# Substitutions in a nanobody against a polyhydroxyalkanoic acid system protein

The surface this nanobody covers is mostly helical, a patch of greasy side chains mixed with charged and polar ones. It belongs to a polyhydroxyalkanoic acid system family protein from Burkholderiales, and the sequence shown may be a single domain of it. All structures here are computed, and every outcome comes from comparing predicted interfaces, with nothing measured.

Target: MPVLHIRRSHALGLDRARELAARWTAEAEARFGMRCSPQPGEGADIVRFQRSGVQGELRVAADCFSLEARLGLVLGAFAPRIQAEIEANLDQLLAGEAGLPPATP

Starting nanobody: QVQLQESGGGLVQAGGSLRLSCAASGSISSFDAIDWDRQAPGKQRELVATILGNGGTGYADSVKGRFTISRDNAKNTVYLQMNSLKPEDTAVYYCNALKMPTVFDMREYWGQGTQVTVSS

Predicted structure:
């Protein structure tokens, strides 16, 4: 069973990272039928997610996002493509944050 | 809209063989994967075999070495050759097709199913 590991550093701080993660997971629930379950953790949040053929977790920290996903037989056959598309999507989201003004004037 | 129709099910003695067919109303070359799943009474549906758009195949451990998935693009048909059948293989077999334009937009299409019964 293939396991995807995706990690991206950022400088958003925990509050802003939580906001971005909430939007990203809401989109996953609305568009892909994911069930996402946020769980509190020390220094970081864990969002567990699952659907048919996928299960995993997103770690949301002040300075990085870390995603681990286990793929079933069918989706596992597309693991390199899935990883590349998730990485591109995350890079695009983080680039949008880099263009935002500071949260406090 | 793609329609999938399974055929070839029936009653067979243990140790026997059957070949299931899944005929598509459109081109099967447009799908990223086409699968056979099965569901026995009172059990969860399980994946049996998959064939990818590039021709790669995958099988559940319970059927490896006994079942073979194949495709005929000209006939828009996917086959499941089932050899050395066991009573445990008794189930309704479903054809499932996957389109995945992006990993964020997956679409599945299901057939109606065909019954396979393996008697001892």
């Amino acid at each position: 069973m293939p396991v995807l590991h995706i990690r991206r550093s950022h400088a958003l701080g925990l509050d802003r990272a939580r906001e971005l993660a909430a939007r990203w997971t809401a989109e996953a629930e609305a568009r892909f039928g994911m069930r996402c379950s946020p769980q509190p953790g020390e220094g970081a949040d864990i969002v567990r997610f699952q659907r048919s053929g996928v299960q995993g977790e997103l770690r949301v920290a002040a300075d990085c996002f870390s995603l681990e996903a286990r793929l079933g037989l069918v989706l596992g056959a597309f693991a390199p493509r899935i990883q590349a598309e998730i990485e591109a999507n995350l890079d695009q989201l983080l680039a949008g944050e880099a263009g935002l003004p500071p949260a406090t004037p | 809209q793609v329609q999938l129709q399974e055929s070839g099910g029936g009653l067979v003695q243990a140790g026997g063989s059957l070949r299931l067919s899944c005929a598509a109303s459109g081109s099967i070359s447009s799908f990223d994967a086409i699968d056979w799943d099965r569901q026995a009474p009172g059990k969860q549906r399980e994946l049996v075999a998959t064939i990818l758009g590039n021709g790669g195949t995958g099988y559940a451990d319970s059927v490896k070495g006994r079942f073979t998935i194949s495709r005929d693009n000209a006939k828009n048909t996917v086959y499941l050759q089932m050899n050395s059948l066991k009573p445990e293989d008794t189930a309704v077999y479903y054809c499932n097709a996957l389109k995945m334009p992006t990993v964020f937009d997956m679409r599945e299409y299901w057939g109606q199913g065909t019954q396979v019964t393996v008697s001892s």

Residues are numbered sequentially along each chain, without an antibody numbering scheme. At the start, the binder's CDR1, CDR2 and framework L47 cover target L73, V74, A77 and F78, while CDR3 extends across to target F32, E85, I86 and N89. Substitutions are always in the binder, and each variant is compared with the working design, the best one up to that point.

## A33P

Q: Is A33P something I'd regret ordering, binding-wise?

A: Probably; predicted binding gets far worse. A33, in CDR1, rests against target F78, and with proline there the nanobody cannot be placed reliably. Proline restricts the backbone and removes its amide hydrogen, which may distort the loop beside F78.

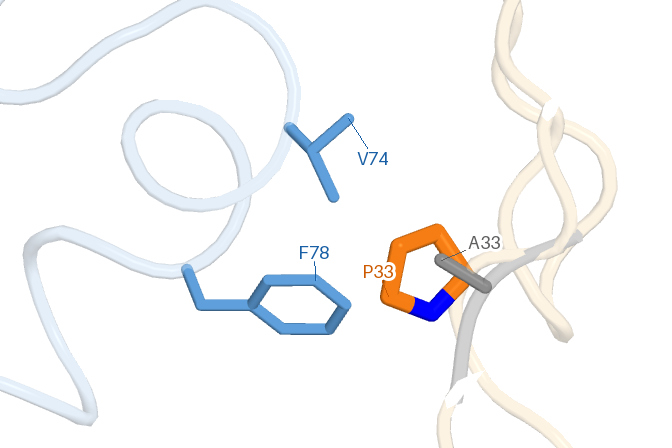
A33P overlaid on the earlier design's pose near target V74 and F78, with the old side chain gray, the new one orange and target residues blue. Dashes in these pictures mark polar contacts in a single prediction; only those that persist from model to model count as bonds in the text.

## Y59V and V103N

Q: If Y59V and V103N went into the binder, would the complex be more or less stable?

A: Much less stable, by prediction. Y59 in CDR2 only grazes target L73, whereas V103 in CDR3 lies against target I82 and E85 and forms a backbone hydrogen bond with E85. The variant has no dependable binding position. Polar asparagine may suit that partly greasy spot poorly, though either substitution could be responsible.

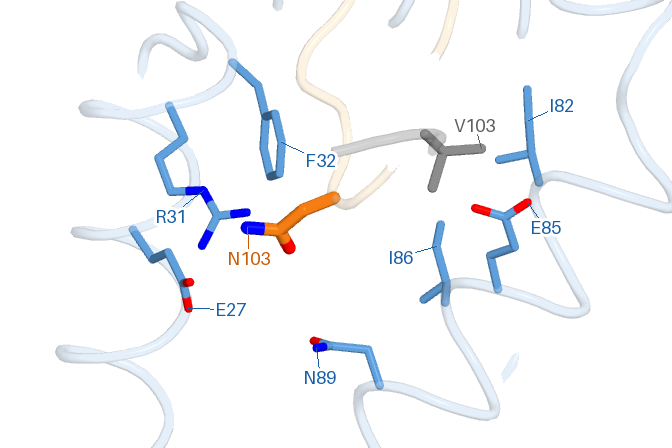
V103N overlaid on the earlier design's pose, with target F32, I82, E85 and I86.

## F104A

Q: Is F104A an upgrade over the working design for binding?

A: No, it's a predicted sideways move, and it is not kept. The CDR3 ring touches target F32, I86 and N89, while alanine makes just a backbone hydrogen bond with target R31. Binder V103 picks up target F32, but binder D32 and P101 lose their bonds to target R81, and M106 leaves target L75. The contacts don't fully explain why this costs so little.

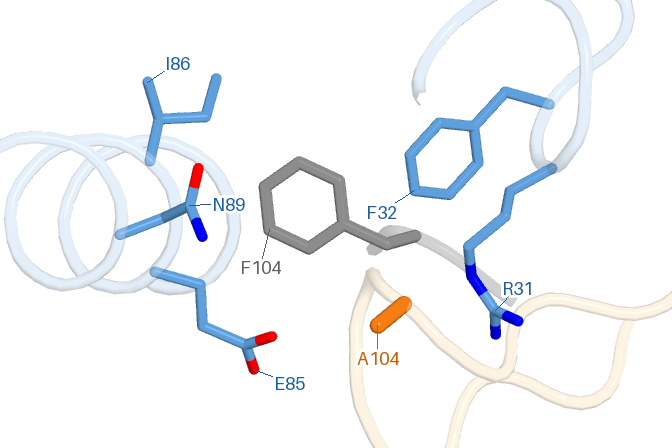
F104A with target R31, F32, I86 and N89.

## L52A

Q: Would I regret ordering L52A?

A: Probably; predicted binding gets worse. L52 in CDR2 covers target A77 and F78, and the alanine variant finds no convincing fit. A methyl group is likely too short to shield this hydrophobic surface.

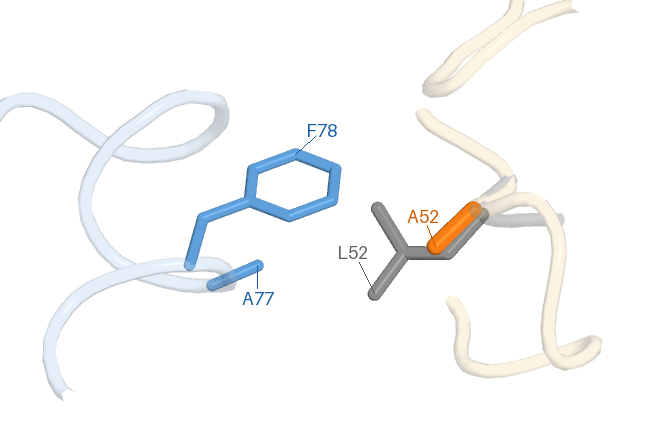
L52A overlaid on the earlier design's pose, with target A77 and F78.

## A33W and F104V

Q: With A33W and F104V, would the complex be more or less stable?

A: Far less stable in the model. The binder's arrangement becomes uncertain, so neither the contact of position 33 with target F78 nor those of 104 with target F32, I86 and N89 can be followed. Since alanine is tolerated at 104, crowding by tryptophan at 33 is the likelier cause, though it is not tested alone.

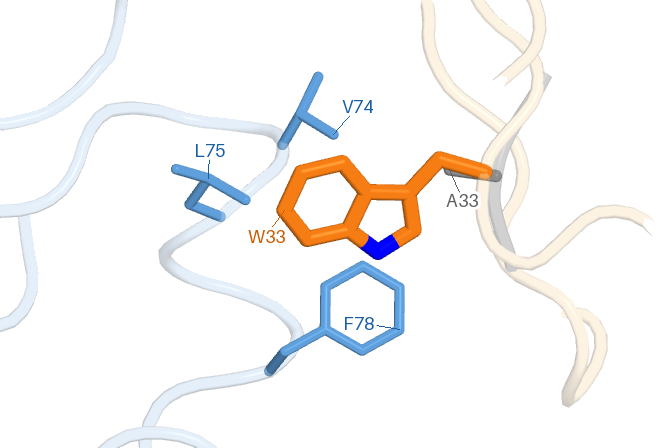
A33W overlaid on the earlier design's pose, with target V74, L75 and F78.

## D35P and L52F

Q: Are D35P and L52F together an upgrade for binding?

A: Yes, a predicted upgrade, and both enter the working design. In CDR1, D35 hardly reaches target V74, whereas proline sits against it. F52 keeps leucine's contacts with target A77 and F78 and adds V74. Removing a charge and widening the nonpolar cover both plausibly suit this greasy patch, so the credit cannot be divided. The gain comes even though binder D32 loses its salt bridge to target R81.

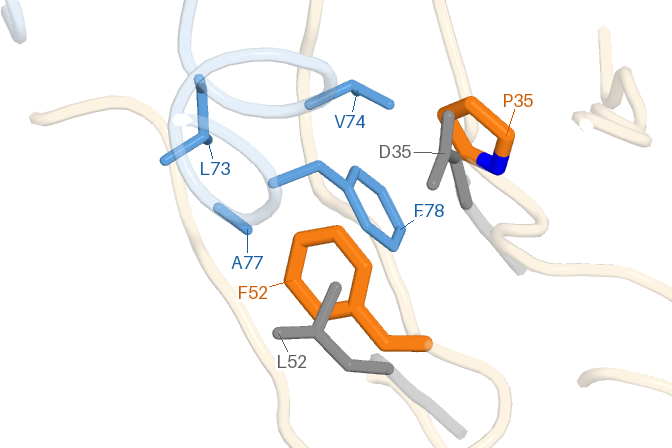
L52F and D35P with target L73, V74, A77 and F78.

## V103F and D105Q

Q: Are V103F and D105Q substitutions I'd regret ordering?

A: No, they improve predicted binding, and both are carried forward. F103 retains target I82 and the backbone hydrogen bond with E85, and extends to target F32, V54 and I86. Its CDR3 neighbour D105 brushes target R31, while Q105 has no lasting contact. Binder M106 also gains target R51. The ring seems to fill hydrophobic space beyond valine's reach, although losing the charge at 105 may contribute.

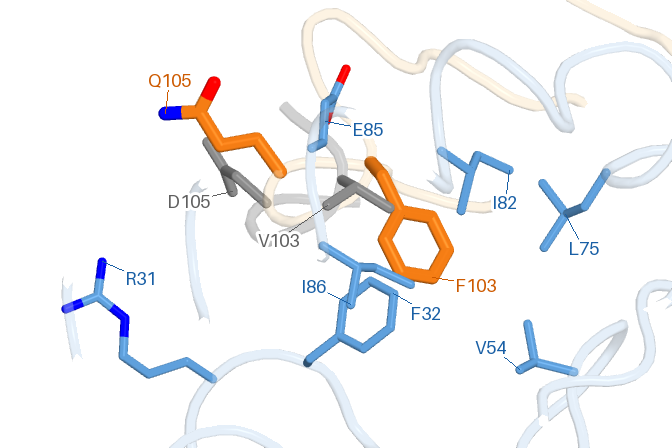
V103F and D105Q with target R31, F32, V54, I82, E85 and I86.

## M100Y and T102H

Q: If M100Y and T102H went in, would the complex be more or less stable?

A: Less stable, as modelled. In CDR3, M100 touches target F78 and makes a backbone hydrogen bond with R81. Tyrosine gives up that bond but lies against target F78, R81 and I82 and hydrogen-bonds to E85. Position 102 stays marginal as histidine. Further along, binder F103 loses target V54, and F104 loses target E85 and I86, suggesting that the local gains pull the rest of the loop out of place.

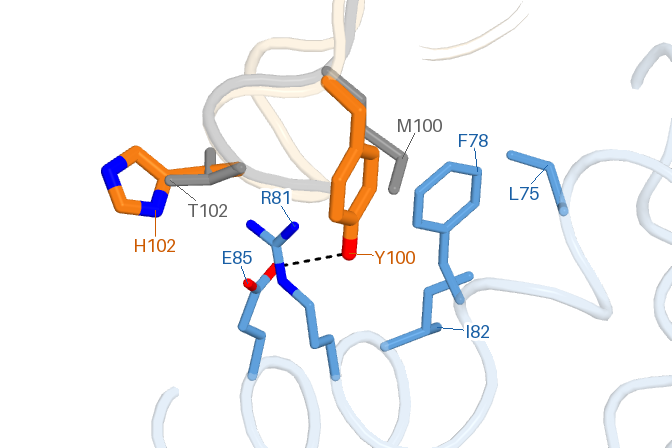
M100Y and T102H with target F78, R81, I82 and E85.

## P35L and F52Y

Q: Is P35L with F52Y an upgrade over the working design?

A: No, it's a large predicted downgrade. L35 still touches target V74. Y52 keeps target V74, A77 and F78 and adds hydrogen bonds to the target backbone at L73 and V74, while binder F104 loses target E85. These contacts don't account for the drop. Burying a hydroxyl may cost more than its bonds repay, or proline's rigidity may matter.

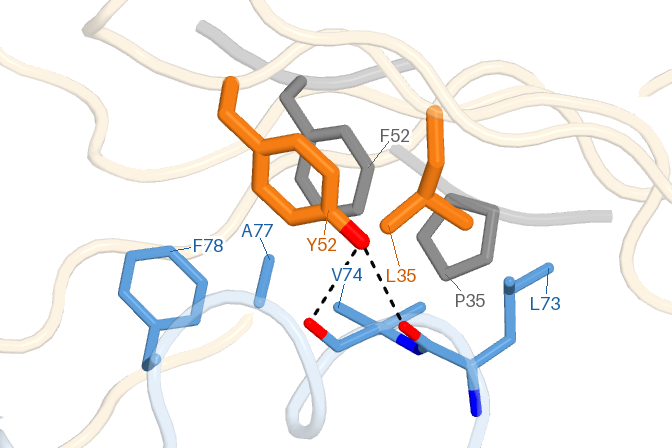
F52Y and P35L with target L73, V74, A77 and F78.

## F52M

Q: Is F52M something I'd regret ordering?

A: Probably; binding is expected to weaken. Phenylalanine spans target V74, A77 and F78, but methionine holds only F78. Both are hydrophobic, so the difference likely lies in shape, with a broad, rigid ring covering the patch better than a thin, flexible chain.

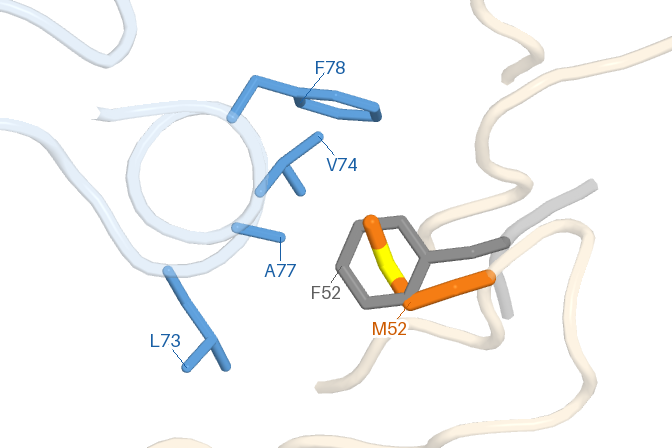
F52M with target V74, A77 and F78.

## F52S and F104L

Q: Would F52S and F104L make the complex more or less stable?

A: Much less stable, according to the prediction. The rings removed are the one over target V74, A77 and F78 and the one against target E85, I86 and N89, and no trustworthy placement remains. Small, polar serine is the stronger suspect, given the other results at 52, but leucine may share the blame.

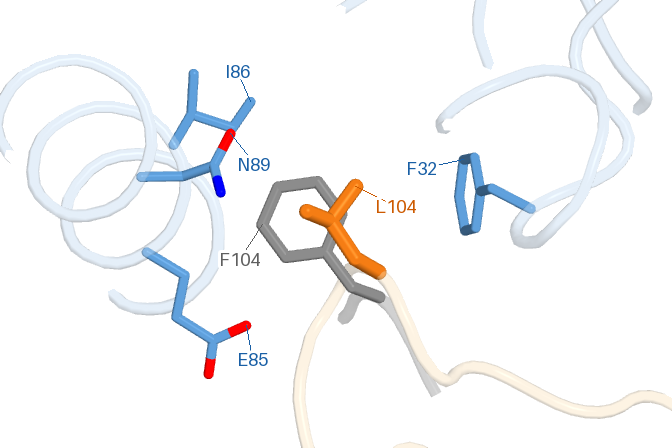
F104L with target F32, E85, I86 and N89.

## F52V and M100W

Q: Do F52V and M100W amount to an upgrade?

A: No, they are a steep downgrade in predicted binding, and the model cannot settle on a complex. Both F52 and M100 normally touch target F78. Valine may leave a gap on one side of that ring, and tryptophan may crowd the other, near target R81. Their effects cannot be separated.

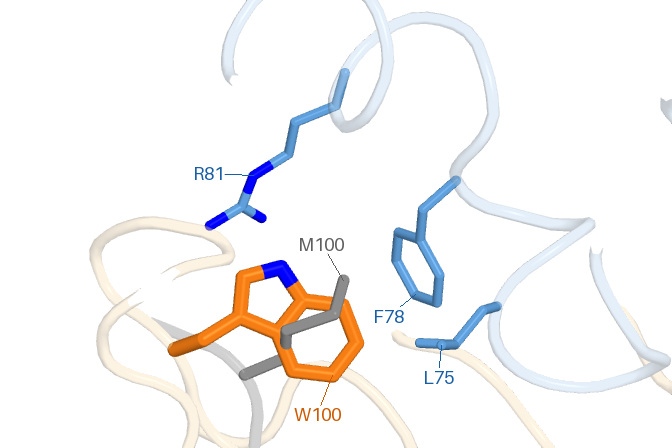
M100W with target L75, F78 and R81.

## L98Y and M106F

Q: Would I regret ordering L98Y with M106F?

A: Probably; predicted binding gets far worse. In CDR3, L98 skims target V74 and L75, and M106 fits against target F32, R51 and L75. With rings at both positions, the nanobody has no well-defined seat on the target. One or both may be too bulky for the space.

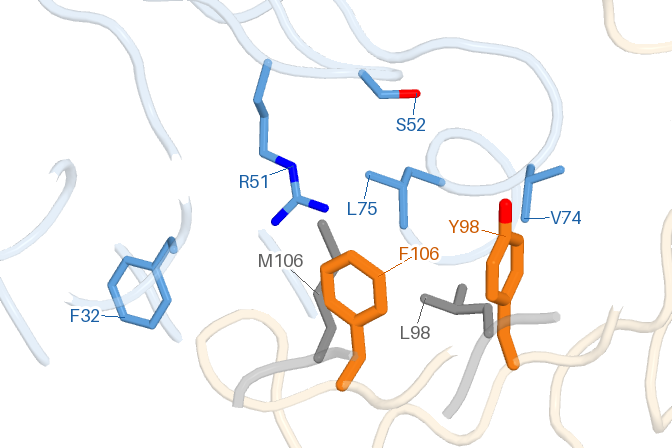
M106F and L98Y with target F32, R51, V74 and L75.

## P101D and M106W

Q: With P101D and M106W, is the complex more or less stable?

A: It is predicted to be far less stable. P101 in CDR3 has a backbone hydrogen bond with target R81, whereas aspartate only hovers near target R81 and E85. W106 keeps target F32 and L75 but drops R51, and binder F103 exchanges target V54 for E85. A looser loop, an acid near E85 or tryptophan's bulk could each contribute.

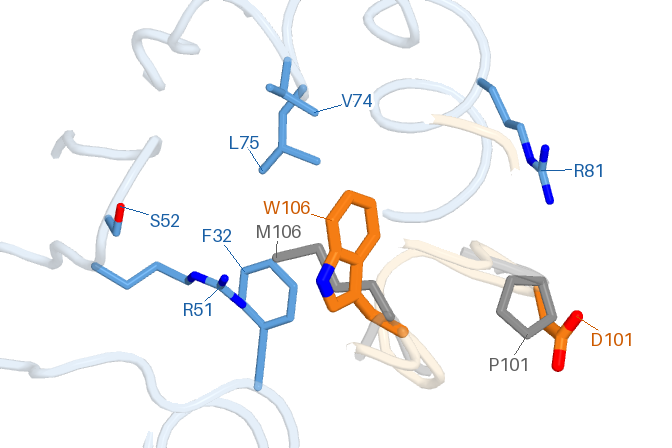
M106W and P101D with target F32, R51, L75 and R81.

## F104Y

Q: Is F104Y an upgrade over the working design for binding?

A: Yes, it's a predicted upgrade, and it joins the working design. F104 lies against target E85, I86 and N89. Tyrosine lies against target R31, F32, E85 and N89, hydrogen-bonds to N89 and forms backbone hydrogen bonds with R31 and E85. A ring with a polar tip appears well matched to this mixed surface. Binder F103 gains target E85 and loses V54, and M106 loses target R51 and L75, yet the balance is favorable.

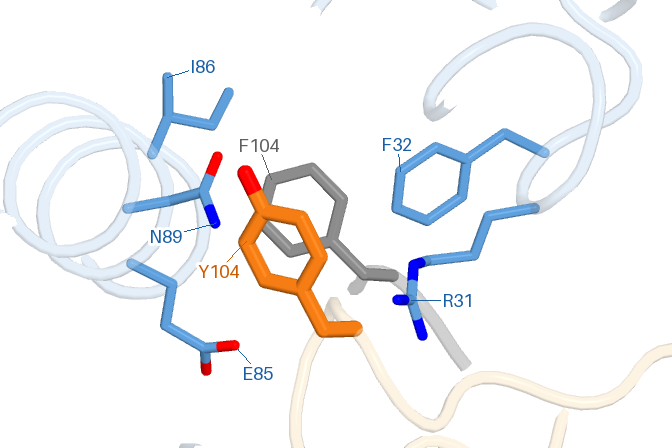
F104Y with target R31, F32, E85, I86 and N89.

## Y104D

Q: Is Y104D something I'd regret ordering, binding-wise?

A: Probably; predicted binding falls sharply. Of all tyrosine's contacts, aspartate retains only the backbone hydrogen bond with target R31. Alanine makes that same lone contact without harm in an earlier design, so lost surface may be only part of the reason. A negative charge near target E85 is plausibly the rest.

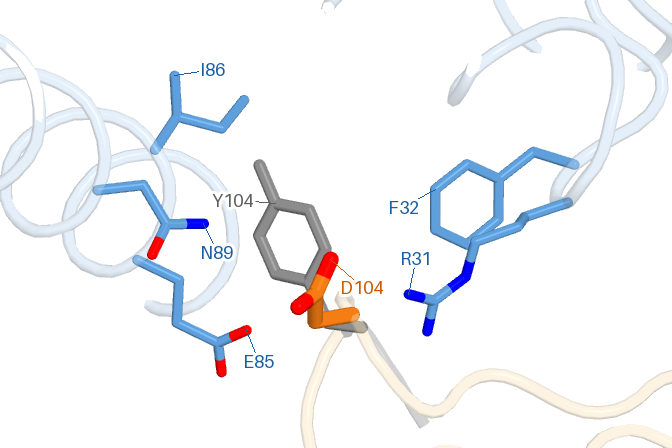
Y104D with target R31, F32, E85 and N89.

## F103I

Q: If F103I went into the binder, would the complex be more or less stable?

A: Less stable, by prediction. Like the original valine, isoleucine touches target I82 and E85 and keeps the backbone hydrogen bond, but misses target F32 and I86. Binder M100 gains target I82, while Y104 rearranges its bonding to target E85 and loses its hydrogen bond with N89. This lone substitution supports the idea that the ring's reach matters at 103.

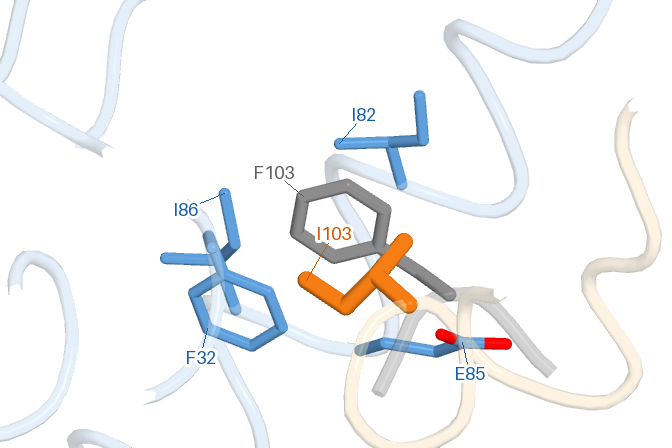
F103I with target F32, I82, E85 and I86.

## F31L and Q105D

Q: Is F31L with Q105D an upgrade?

A: No, it's a predicted downgrade. Binder position 31, in CDR1, has no consistent target contact with either side chain. The restored D105 only grazes target R31, and binder Y104 loses its backbone hydrogen bond with target E85. The contacts explain little here, and either substitution may act indirectly through loop shape.

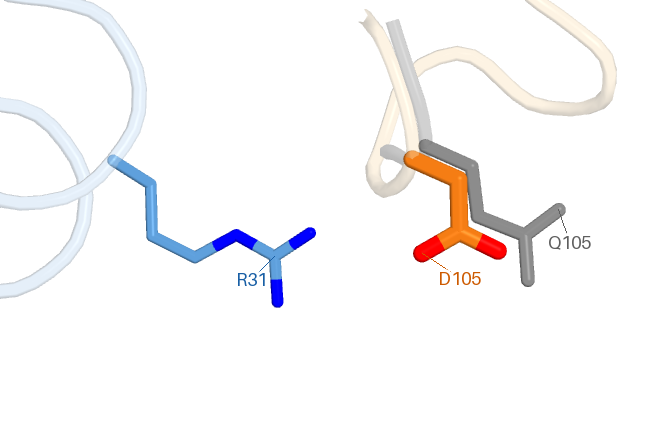
Q105D with target R31.

## T102F and E108A

Q: Would I regret ordering T102F with E108A?

A: Probably; modelled binding gets much worse. Position 102 stays at the fringe of target E85 even as phenylalanine. E108, late in CDR3, forms a salt bridge with target R51 that alanine cannot replace. Binder M100 gains target L75, and Y104 no longer rests against target E85. The lost charge pair is a plausible cause, though the new ring may also disturb the loop.

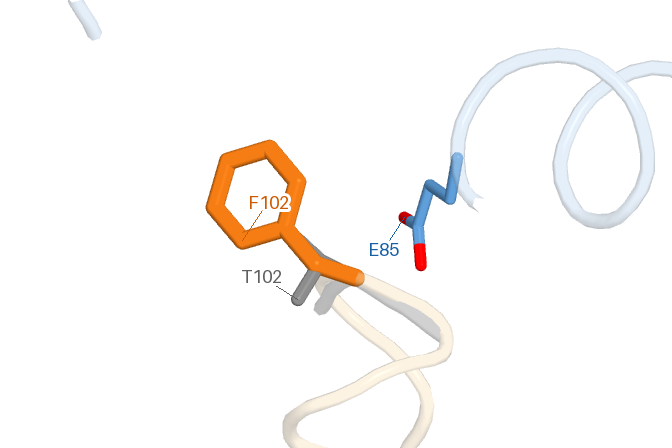
T102F with target E85.

## The resulting design

The best design overall carries D35P, L52F, V103F, F104Y and D105Q. Its predicted binding is far better than that of the start, with moderate confidence in the modelled interface.

Final nanobody: QVQLQESGGGLVQAGGSLRLSCAASGSISSFDAIPWDRQAPGKQRELVATIFGNGGTGYADSVKGRFTISRDNAKNTVYLQMNSLKPEDTAVYYCNALKMPTFYQMREYWGQGTQVTVSS

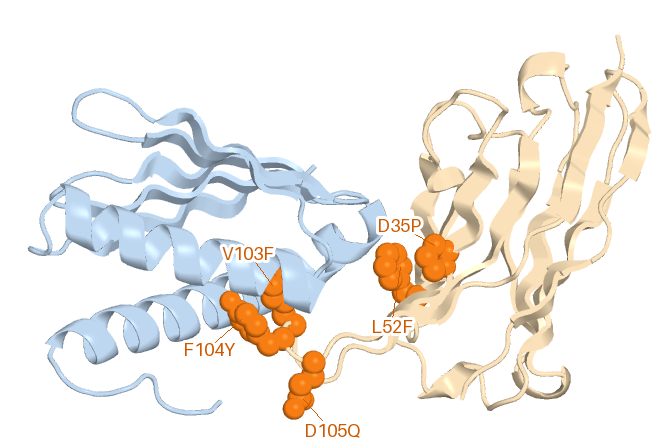
The whole final complex, with the target pale blue, the binder pale orange and side chains that differ from the start as orange spheres.

## What this target wants

The predictions favor nonpolar cover over target L73, V74, A77 and F78. Binder F52 is central, with P35, L47 and T50 around it and D32 and M100 also meeting target F78. Small A33 is best left alone.

In CDR3, they favor phenylalanine at 103, reaching target F32, I82 and I86, and tyrosine at 104, where the surface turns polar around target R31, E85 and N89. Methionines at 100 and 106 and the E108 salt bridge to target R51 look worth keeping, though they are changed only alongside other positions.

The predictions disfavor proline at 33, alanine or methionine at 52, isoleucine at 103 and aspartate at 104. On weaker evidence from paired substitutions, they also discourage polar side chains at 52 and 103 and bulky rings at 33, 98, 100, 102 and 106. An added hydrogen bond is not enough by itself: the favored designs match greasy surface with well-shaped nonpolar side chains and place polar groups at its edges.